Researcher: The target is a putative beta-lactamase-inhibitor-like PepSY-like domain-containing protein from Sphingobacterium.

Target sequence: MVSNRNFPKAKKVDWELKGNVYEAEFETGLFGIDQEAWFQHNGKLLRYKTEINKRELPKSVLNRVKRDFPGYRIEDAKKITAEQKVSYAFEVKSRKEEWKLVLDPQGNVLTKVRD

Starting nanobody, numbered sequentially: QVQLVESGGGLVQAGDSLRLSCAASGRTFSNDVMAWFRQAPGKEREFVAAIRWSLGLTYYADSVRGRFTISKDNAKNTVNLRMNSLKSEDTAIYYCAAVPAGTGKDGLEEDGYDYWGQGTQVTVSS

Predicted complex (target, then binder):
């Protein structure tokens, strides 16, 4: 209902109530781009994550990864938009270890968690 | 300056093949959904085929599935449409279009695309 205003081409919508926040998982576009969105009960969009190709990451983010994780593979990249602020979530993997990272568009590390 | 330029159109007989090309310049389109639309006289622009460039995934309108093939050439930064078994119903101006892949805006309607070429005419005589 409210999601149609924000994501009019959403398909396969799966809703879940978590606390006071509604979580939607769905696909958009011809190729089924995975998206997750979080809404207040009044329908206000709080945050959403969009699957992206790693080549869509900003150069500053890619440069930071190259510096701090030389030779690691980037996987599972997502763009997070929350109240006009953008960040990028992805995994960096080697044969021995895996990290989950969130960086801002300037390449600053916001979170770093070892898997 | 962003540009999409179509080429390869022409006059052919029913049953013939043609290959259209869309040359992309002015920015990198490798992270885009690229599409072909067509417009016959007196009709609205209609979807033909699309490719998600980075992943190589393709999607076709039912009317062209099995006859048309969309493909990409990374070296030339072009998207191609090979049209086999052409019919008089395929007569139209063919347009190349693009939109960033991560937007989720891509669809069967023209409002889902941000960039457009000027078109190339394909005429299929009986």
């Amino acid at each position: 209902m409210v999601s149609n205003r924000n994501f009019p081409k959403a398909k396969k919508v799966d809703w879940e109530l978590k606390g006071n926040v509604y979580e939607a998982e769905f696909e958009t576009g011809l190729f089924g781009i995975d998206q997750e969105a979080w809404f207040q009960h009044n329908g206000k969009l709080l945050r959403y994550k969009t699957e992206i190709n790693k080549r869509e990451l900003p150069k500053s983010v890619l440069n930071r990864v190259k510096r701090d994780f030389p030779g690691y593979r980037i996987e599972d990249a997502k763009k997070i938009t929350a109240e006009q602020k953008v960040s990028y979530a992805f995994e960096v993997k080697s044969r021995k270890e895996e990290w989950k990272l969130v960086l801002d568009p300037q390449g600053n590390v916001l979170t770093k968690v070892r898997d | 300056q962003v540009q999409l330029v179509e080429s390869g159109g022409g006059l052919v007989q029913a049953g013939d093949s043609l290959r259209l090309s869309c040359a992309a310049s002015g920015r990198t389109f490798s992270n885009d959904v690229m599409a072909w639309f067509r417009q016959a006289p007196g009709k609205e622009r209609e979807f033909v085929a699309a490719i998600r460039w980075s992943l190589g995934l393709t999607y076709y309108a039912d009317s062209v599935r099995g006859r048309f093939t969309i493909s990409k050439d990374n070296a030339k930064n072009t998207v191609n449409l090979r049209m086999n078994s052409l019919k008089s119903e395929d007569t139209a101006i063919y347009y190349c279009a693009a939109v960033p892949a991560g937007t989720g805006k891509d669809g069967l309607e023209e409002d889902g695309y941000d960039y457009w070429g000027q078109g190339t005419q394909v005429t299929v005589s009986s």

Modeller: All structures and binding effects here are computed and would need experiments to confirm them.

Researcher: What does I51→F do in the binder's CDR2?

Modeller: The modelled interaction is essentially unchanged, so the starting design remains the template. Neither version has a reliable placement on the target, leaving no contacts to compare.

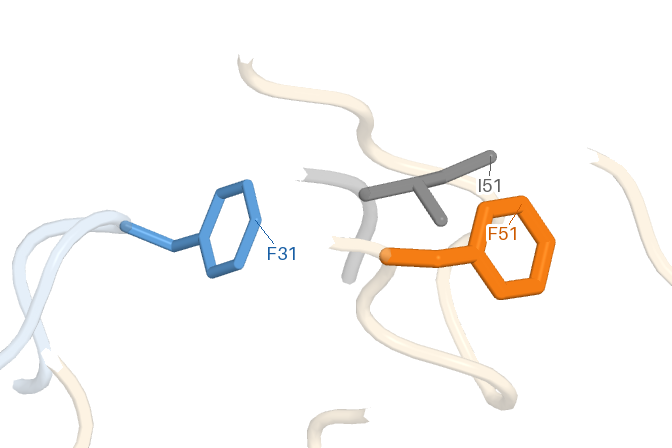
I51→F near target F31, with the old side chain gray, the new one orange and the target's residues blue. In every panel, a dashed line is a polar contact in that particular model; the text follows the consensus of the predictions, so the two can differ.

Researcher: And A50→V/L57→I/T58→S, also in CDR2?

Modeller: That variant is predicted to bind more weakly and is dropped. The mutations are conservative, and with no dependable pose before or after, contacts cannot explain the decline.

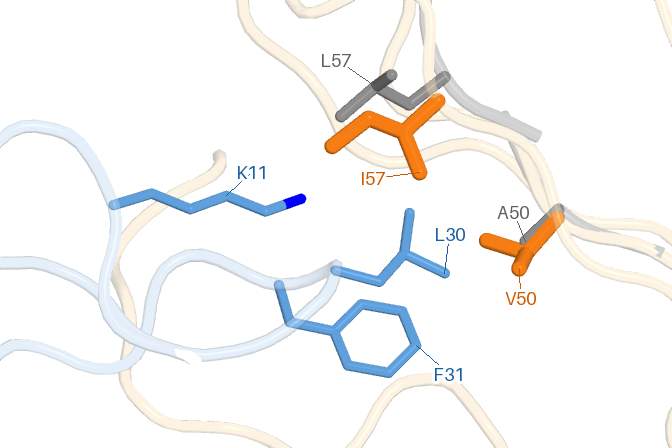
A50→V and L57→I near target K11, L30 and F31, with the old binder overlaid on the new pose.

Researcher: What about N31→E in CDR1?

Modeller: Predicted binding stays about level, and the template stands. The added negative charge leaves the nanobody's placement uncertain.

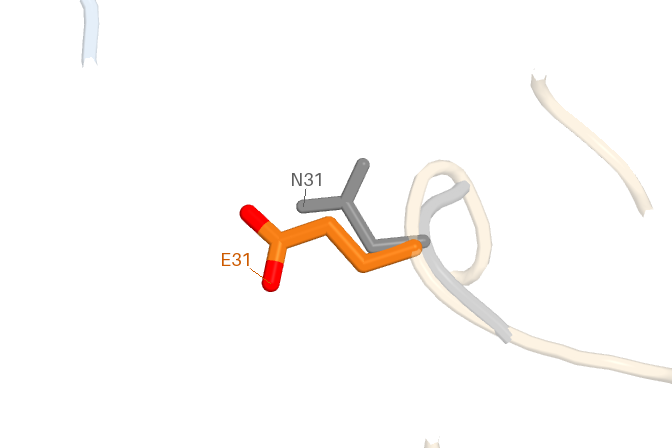
N31→E, with the old binder overlaid on the new pose and no target residue close enough to draw.

Researcher: How does A101→F in CDR3 fare?

Modeller: The modelled interaction gets much stronger, and this becomes the template. A defined pose emerges, with F101 against the target's I33, I52 and E56. The ring probably anchors the loop by covering the two isoleucines, which alanine's methyl group is too small to do.

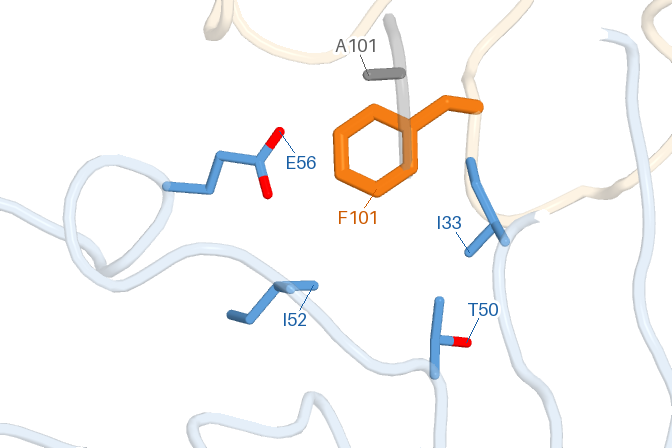
A101→F with target I33, T50, I52 and E56.

Researcher: What comes of E109→D in the same loop?

Modeller: It is predicted to bind more weakly, so E109 stays. Either acid only grazes the target's K9, but the binder's R52 loses its packing against target I33. The shorter side chain may therefore act indirectly, by shifting how the loops sit.

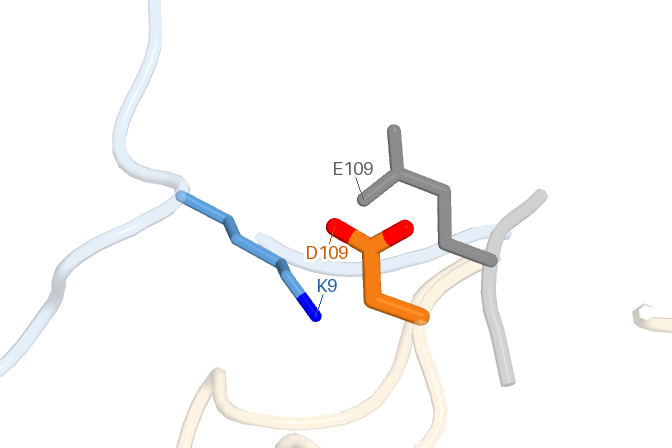
E109→D with target K9.

Researcher: What happens with R52→W in CDR2?

Modeller: The modelled interaction gets far weaker, and the template is kept. R52 lies against the target's F31 and I33 and forms a salt bridge with its E56, whereas the variant has no clear pose. Tryptophan offers nonpolar surface, but lacks the charge and flexibility that seem to suit this spot.

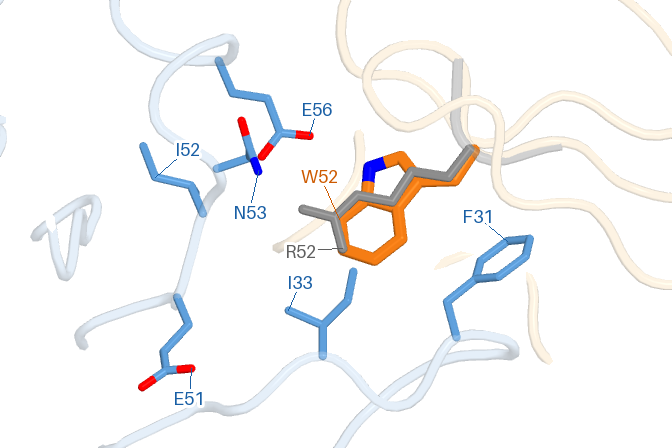
R52→W overlaid on the earlier pose, near target F31, I33 and E56.

Researcher: And A50→I, two residues away?

Modeller: Predicted binding is much weaker, so alanine stays. A50 only brushes the target's L30 and F31, yet isoleucine leaves the placement unresolved. There may be little room for a branched side chain, which would also fit the earlier variant containing valine.

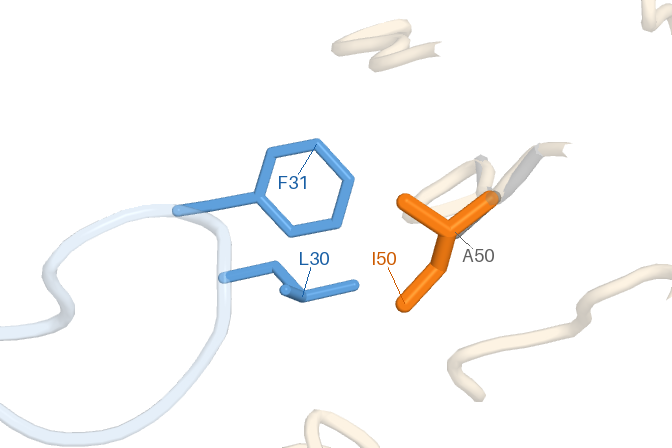
A50→I overlaid on the earlier pose, near target L30 and F31.

Researcher: What about L57→W/G104→W/G112→E, across CDR2 and CDR3?

Modeller: Together they weaken the modelled interaction greatly and are discarded. In the template, L57 rests on target F31, G104 skims target K9, T28 and G29, and G112 makes no consistent contact. The variant has no reliable pose. Added bulk or lost glycine flexibility could be responsible, but no mutation can be singled out.

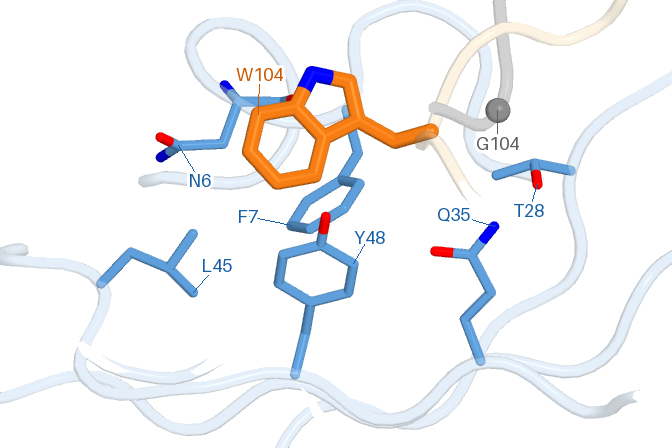
G104→W with target residues including F7, T28, Q35 and Y48.

Researcher: How does G102→D in CDR3 turn out?

Modeller: It is predicted to bind more tightly and becomes the template. Glycine offers just a backbone hydrogen bond to the target's Q35. Aspartate keeps that, hydrogen-bonds to target Y48, packs against T50 and K79, and forms a salt bridge with K79. A short polar side chain seems well matched to these polar strand residues.

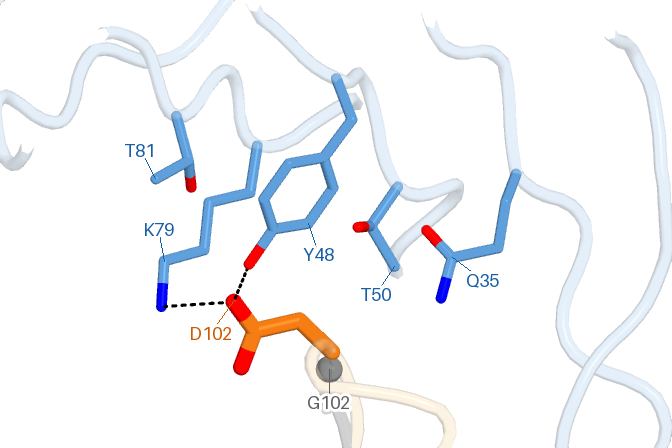
G102→D with target Q35, Y48, T50 and K79.

Researcher: And F101→A/D102→G/G107→A, all in CDR3?

Modeller: The modelled interaction becomes far weaker, so the template holds. This removes the ring lying on the target's I33, T50, I52 and E56, along with the acid paired with its K79, and no clear pose remains. Undoing both earlier gains probably suffices, though a methyl at binder 107, beside target K9 and L30, may contribute.

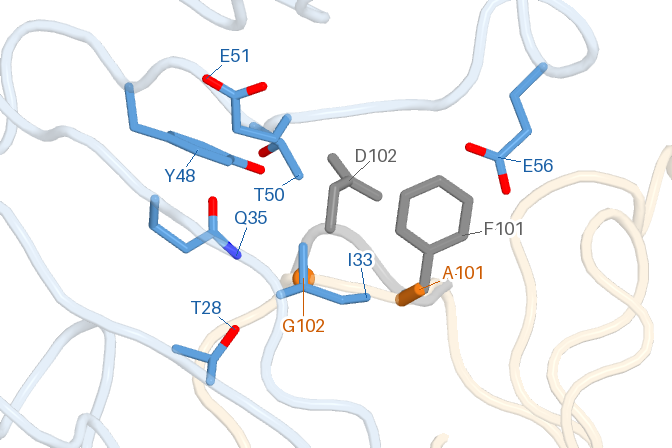
F101→A and D102→G overlaid on the earlier pose, near target I33, Q35, Y48, T50 and E56.

Researcher: What does I51→V/R52→I/S54→D do to CDR2?

Modeller: The variant is predicted to bind much more weakly and is set aside. Its placement is uncertain. Binder I51 hardly meets target F31, but R52 and S54 both engage target E56, by a salt bridge and a hydrogen bond. Removing the positive charge while adding an acid there plausibly causes repulsion, though the effects cannot be separated.

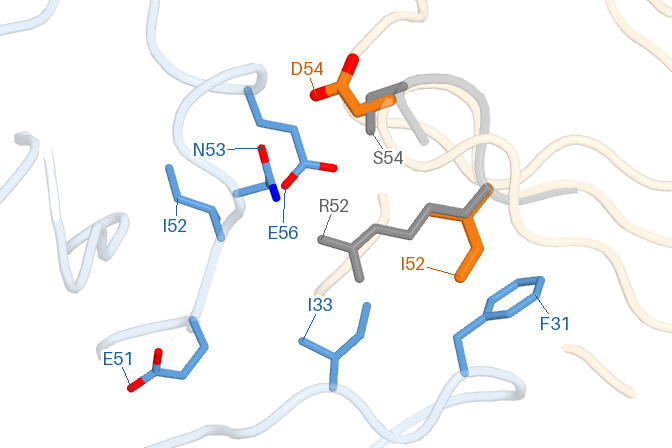
R52→I and S54→D overlaid on the earlier pose, near target F31, I33, N53 and E56.

Researcher: What about V33→A in CDR1?

Modeller: Predicted binding gets far weaker, and valine stays. Binder V33 sits against target F31, and with alanine the pose is no longer defined. Its two extra methyl groups probably help enclose that ring.

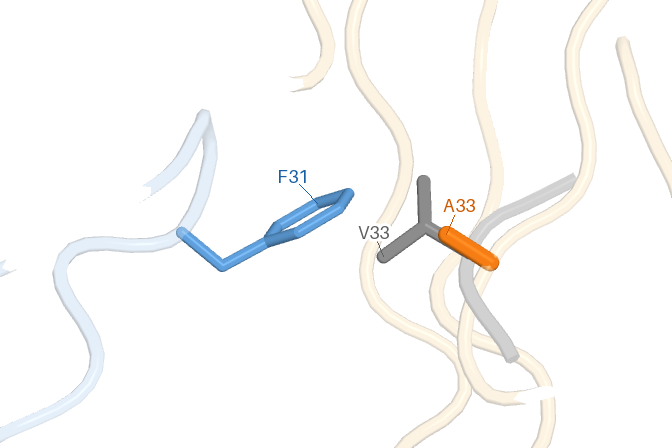
V33→A overlaid on the earlier pose, near target F31.

Researcher: And Y113→K, late in CDR3?

Modeller: The modelled interaction is much weaker, so it is not adopted. Y113 has only a glancing contact with target L30, too little to explain why the lysine variant has no settled pose. The tyrosine may support the loop's shape.

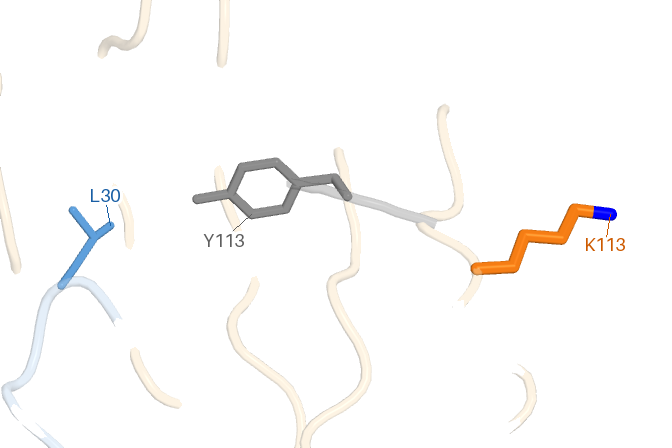
Y113→K overlaid on the earlier pose, near target L30.

Researcher: How does G107→K in CDR3 compare?

Modeller: It is predicted to bind far more weakly, and glycine is retained. G107 lies at the edge of target K9 and L30, and lysine leaves no trustworthy pose. Charge repulsion from K9 is possible, as is a need for glycine's small size or backbone freedom.

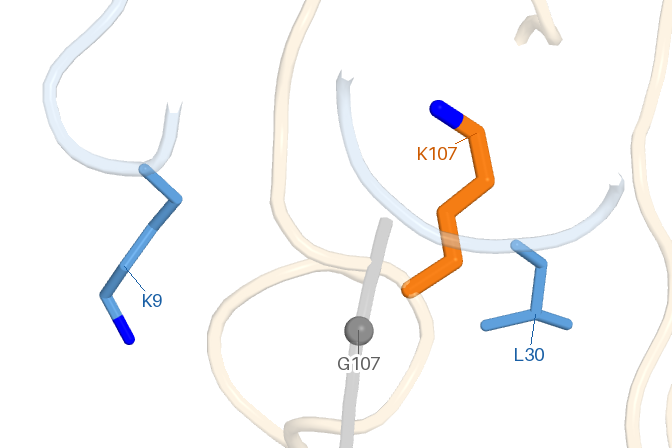
G107→K with target K9 and L30.

Researcher: What follows from V33→R/R52→L/F101→P, one in each CDR?

Modeller: The modelled interaction gets much weaker, leaving the template unchanged. Binder V33 and R52 both contact target F31, while R52 and F101 both contact target I33 and E56. With all three replaced, no reliable pose is found, and the blame cannot be divided.

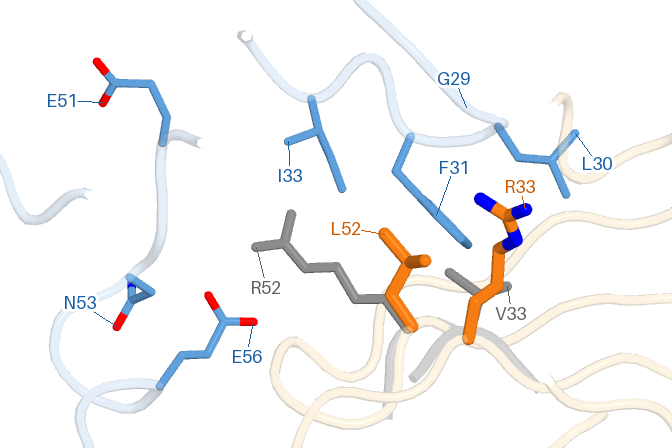
V33→R and R52→L overlaid on the earlier pose, near target L30, F31, I33 and E56.

Researcher: And F101→A by itself?

Modeller: Predicted binding is far weaker, so F101 stays. A pose survives, but alanine only grazes target I33 and E56 and loses T50 and I52. Binder N31 gains packing on target E56, and binder S54 a backbone hydrogen bond to target R55, without compensating. This isolates the ring's contribution, even with D102 present.

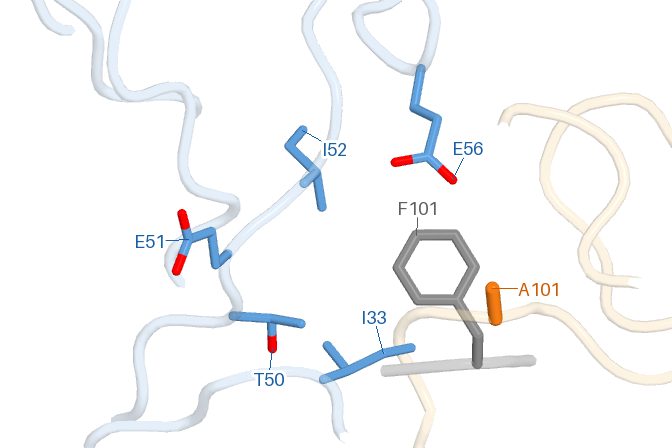
F101→A with target I33, T50, I52 and E56.

Researcher: What about N31→E/L57→E/D102→S, again spanning the three CDRs?

Modeller: The modelled interaction gets stronger, and this becomes the template. Where N31 just brushes target E56, E31 packs against target K79 and Y88, forming a salt bridge with the first and a hydrogen bond with the second. S102 gives up aspartate's salt bridge but hydrogen-bonds to K79, keeps the packing on T50 and makes backbone hydrogen bonds with Q35 and Y48. E57 rests on target F31 as leucine does, while binder S54 loses its hydrogen bond to target E56.

The charge pairing with K79 thus passes from binder 102 to 31. N31→E alone makes no clear difference in the starting design, so it may need an anchored pose, but none of the three can be credited individually.

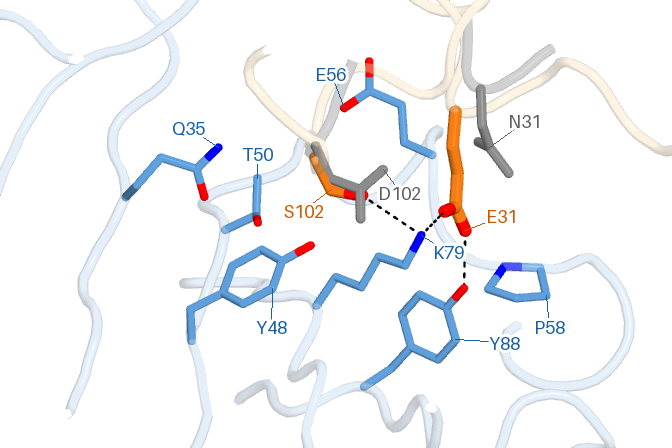
N31→E and D102→S with target Q35, Y48, T50, K79 and Y88.

Researcher: And G107→V in CDR3?

Modeller: It is predicted to bind much more weakly and is rejected. Glycine scarcely contacts target L30, yet valine leaves the pose undefined. Every variant replacing G107 fares poorly, charged or not, which suggests a limit on space or backbone shape.

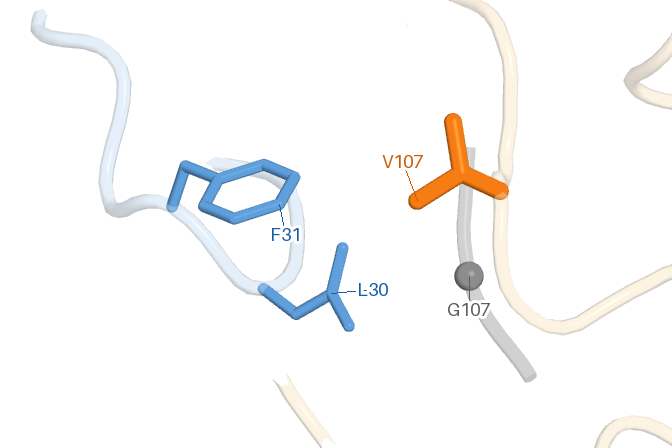
G107→V with target L30 and F31.

Researcher: Which design comes out best overall?

Modeller: The template carrying N31→E/L57→E/A101→F/G102→S. It is predicted to bind far more tightly than the start, with a confidently modelled interface.

Final sequence: QVQLVESGGGLVQAGDSLRLSCAASGRTFSEDVMAWFRQAPGKEREFVAAIRWSLGETYYADSVRGRFTISKDNAKNTVNLRMNSLKSEDTAIYYCAAVPFSTGKDGLEEDGYDYWGQGTQVTVSS

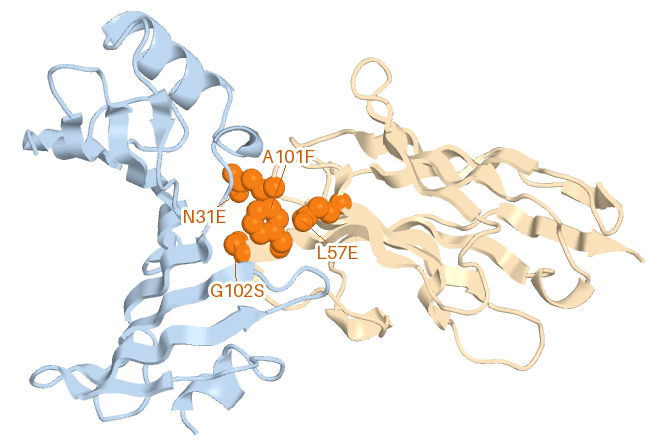
The final complex, with the target pale blue, the binder pale orange and side chains that differ from the start as orange spheres.

Researcher: What does this target want from a binder?

Modeller: The predictions favor a large nonpolar side chain, here phenylalanine at binder 101, over target I33 and I52. They favor surrounding the target's L30 and F31, with binder V33, R52, E57 and Y59 against F31, and F47, Y59 and L108 against L30.

Around those patches they favor complementary charges: arginine at binder 52 for target E56, an acid at 31 or 102 for target K79, and D111 for target K9, though that pair is never varied. A short polar residue at binder 102 suits target Q35, Y48 and T50.

They disfavor shrinking binder V33 or F101, replacing R52, enlarging A50 or G107, shortening E109 and putting lysine at 113. Those last four positions make little contact with the target, yet appear to matter for holding the interface together.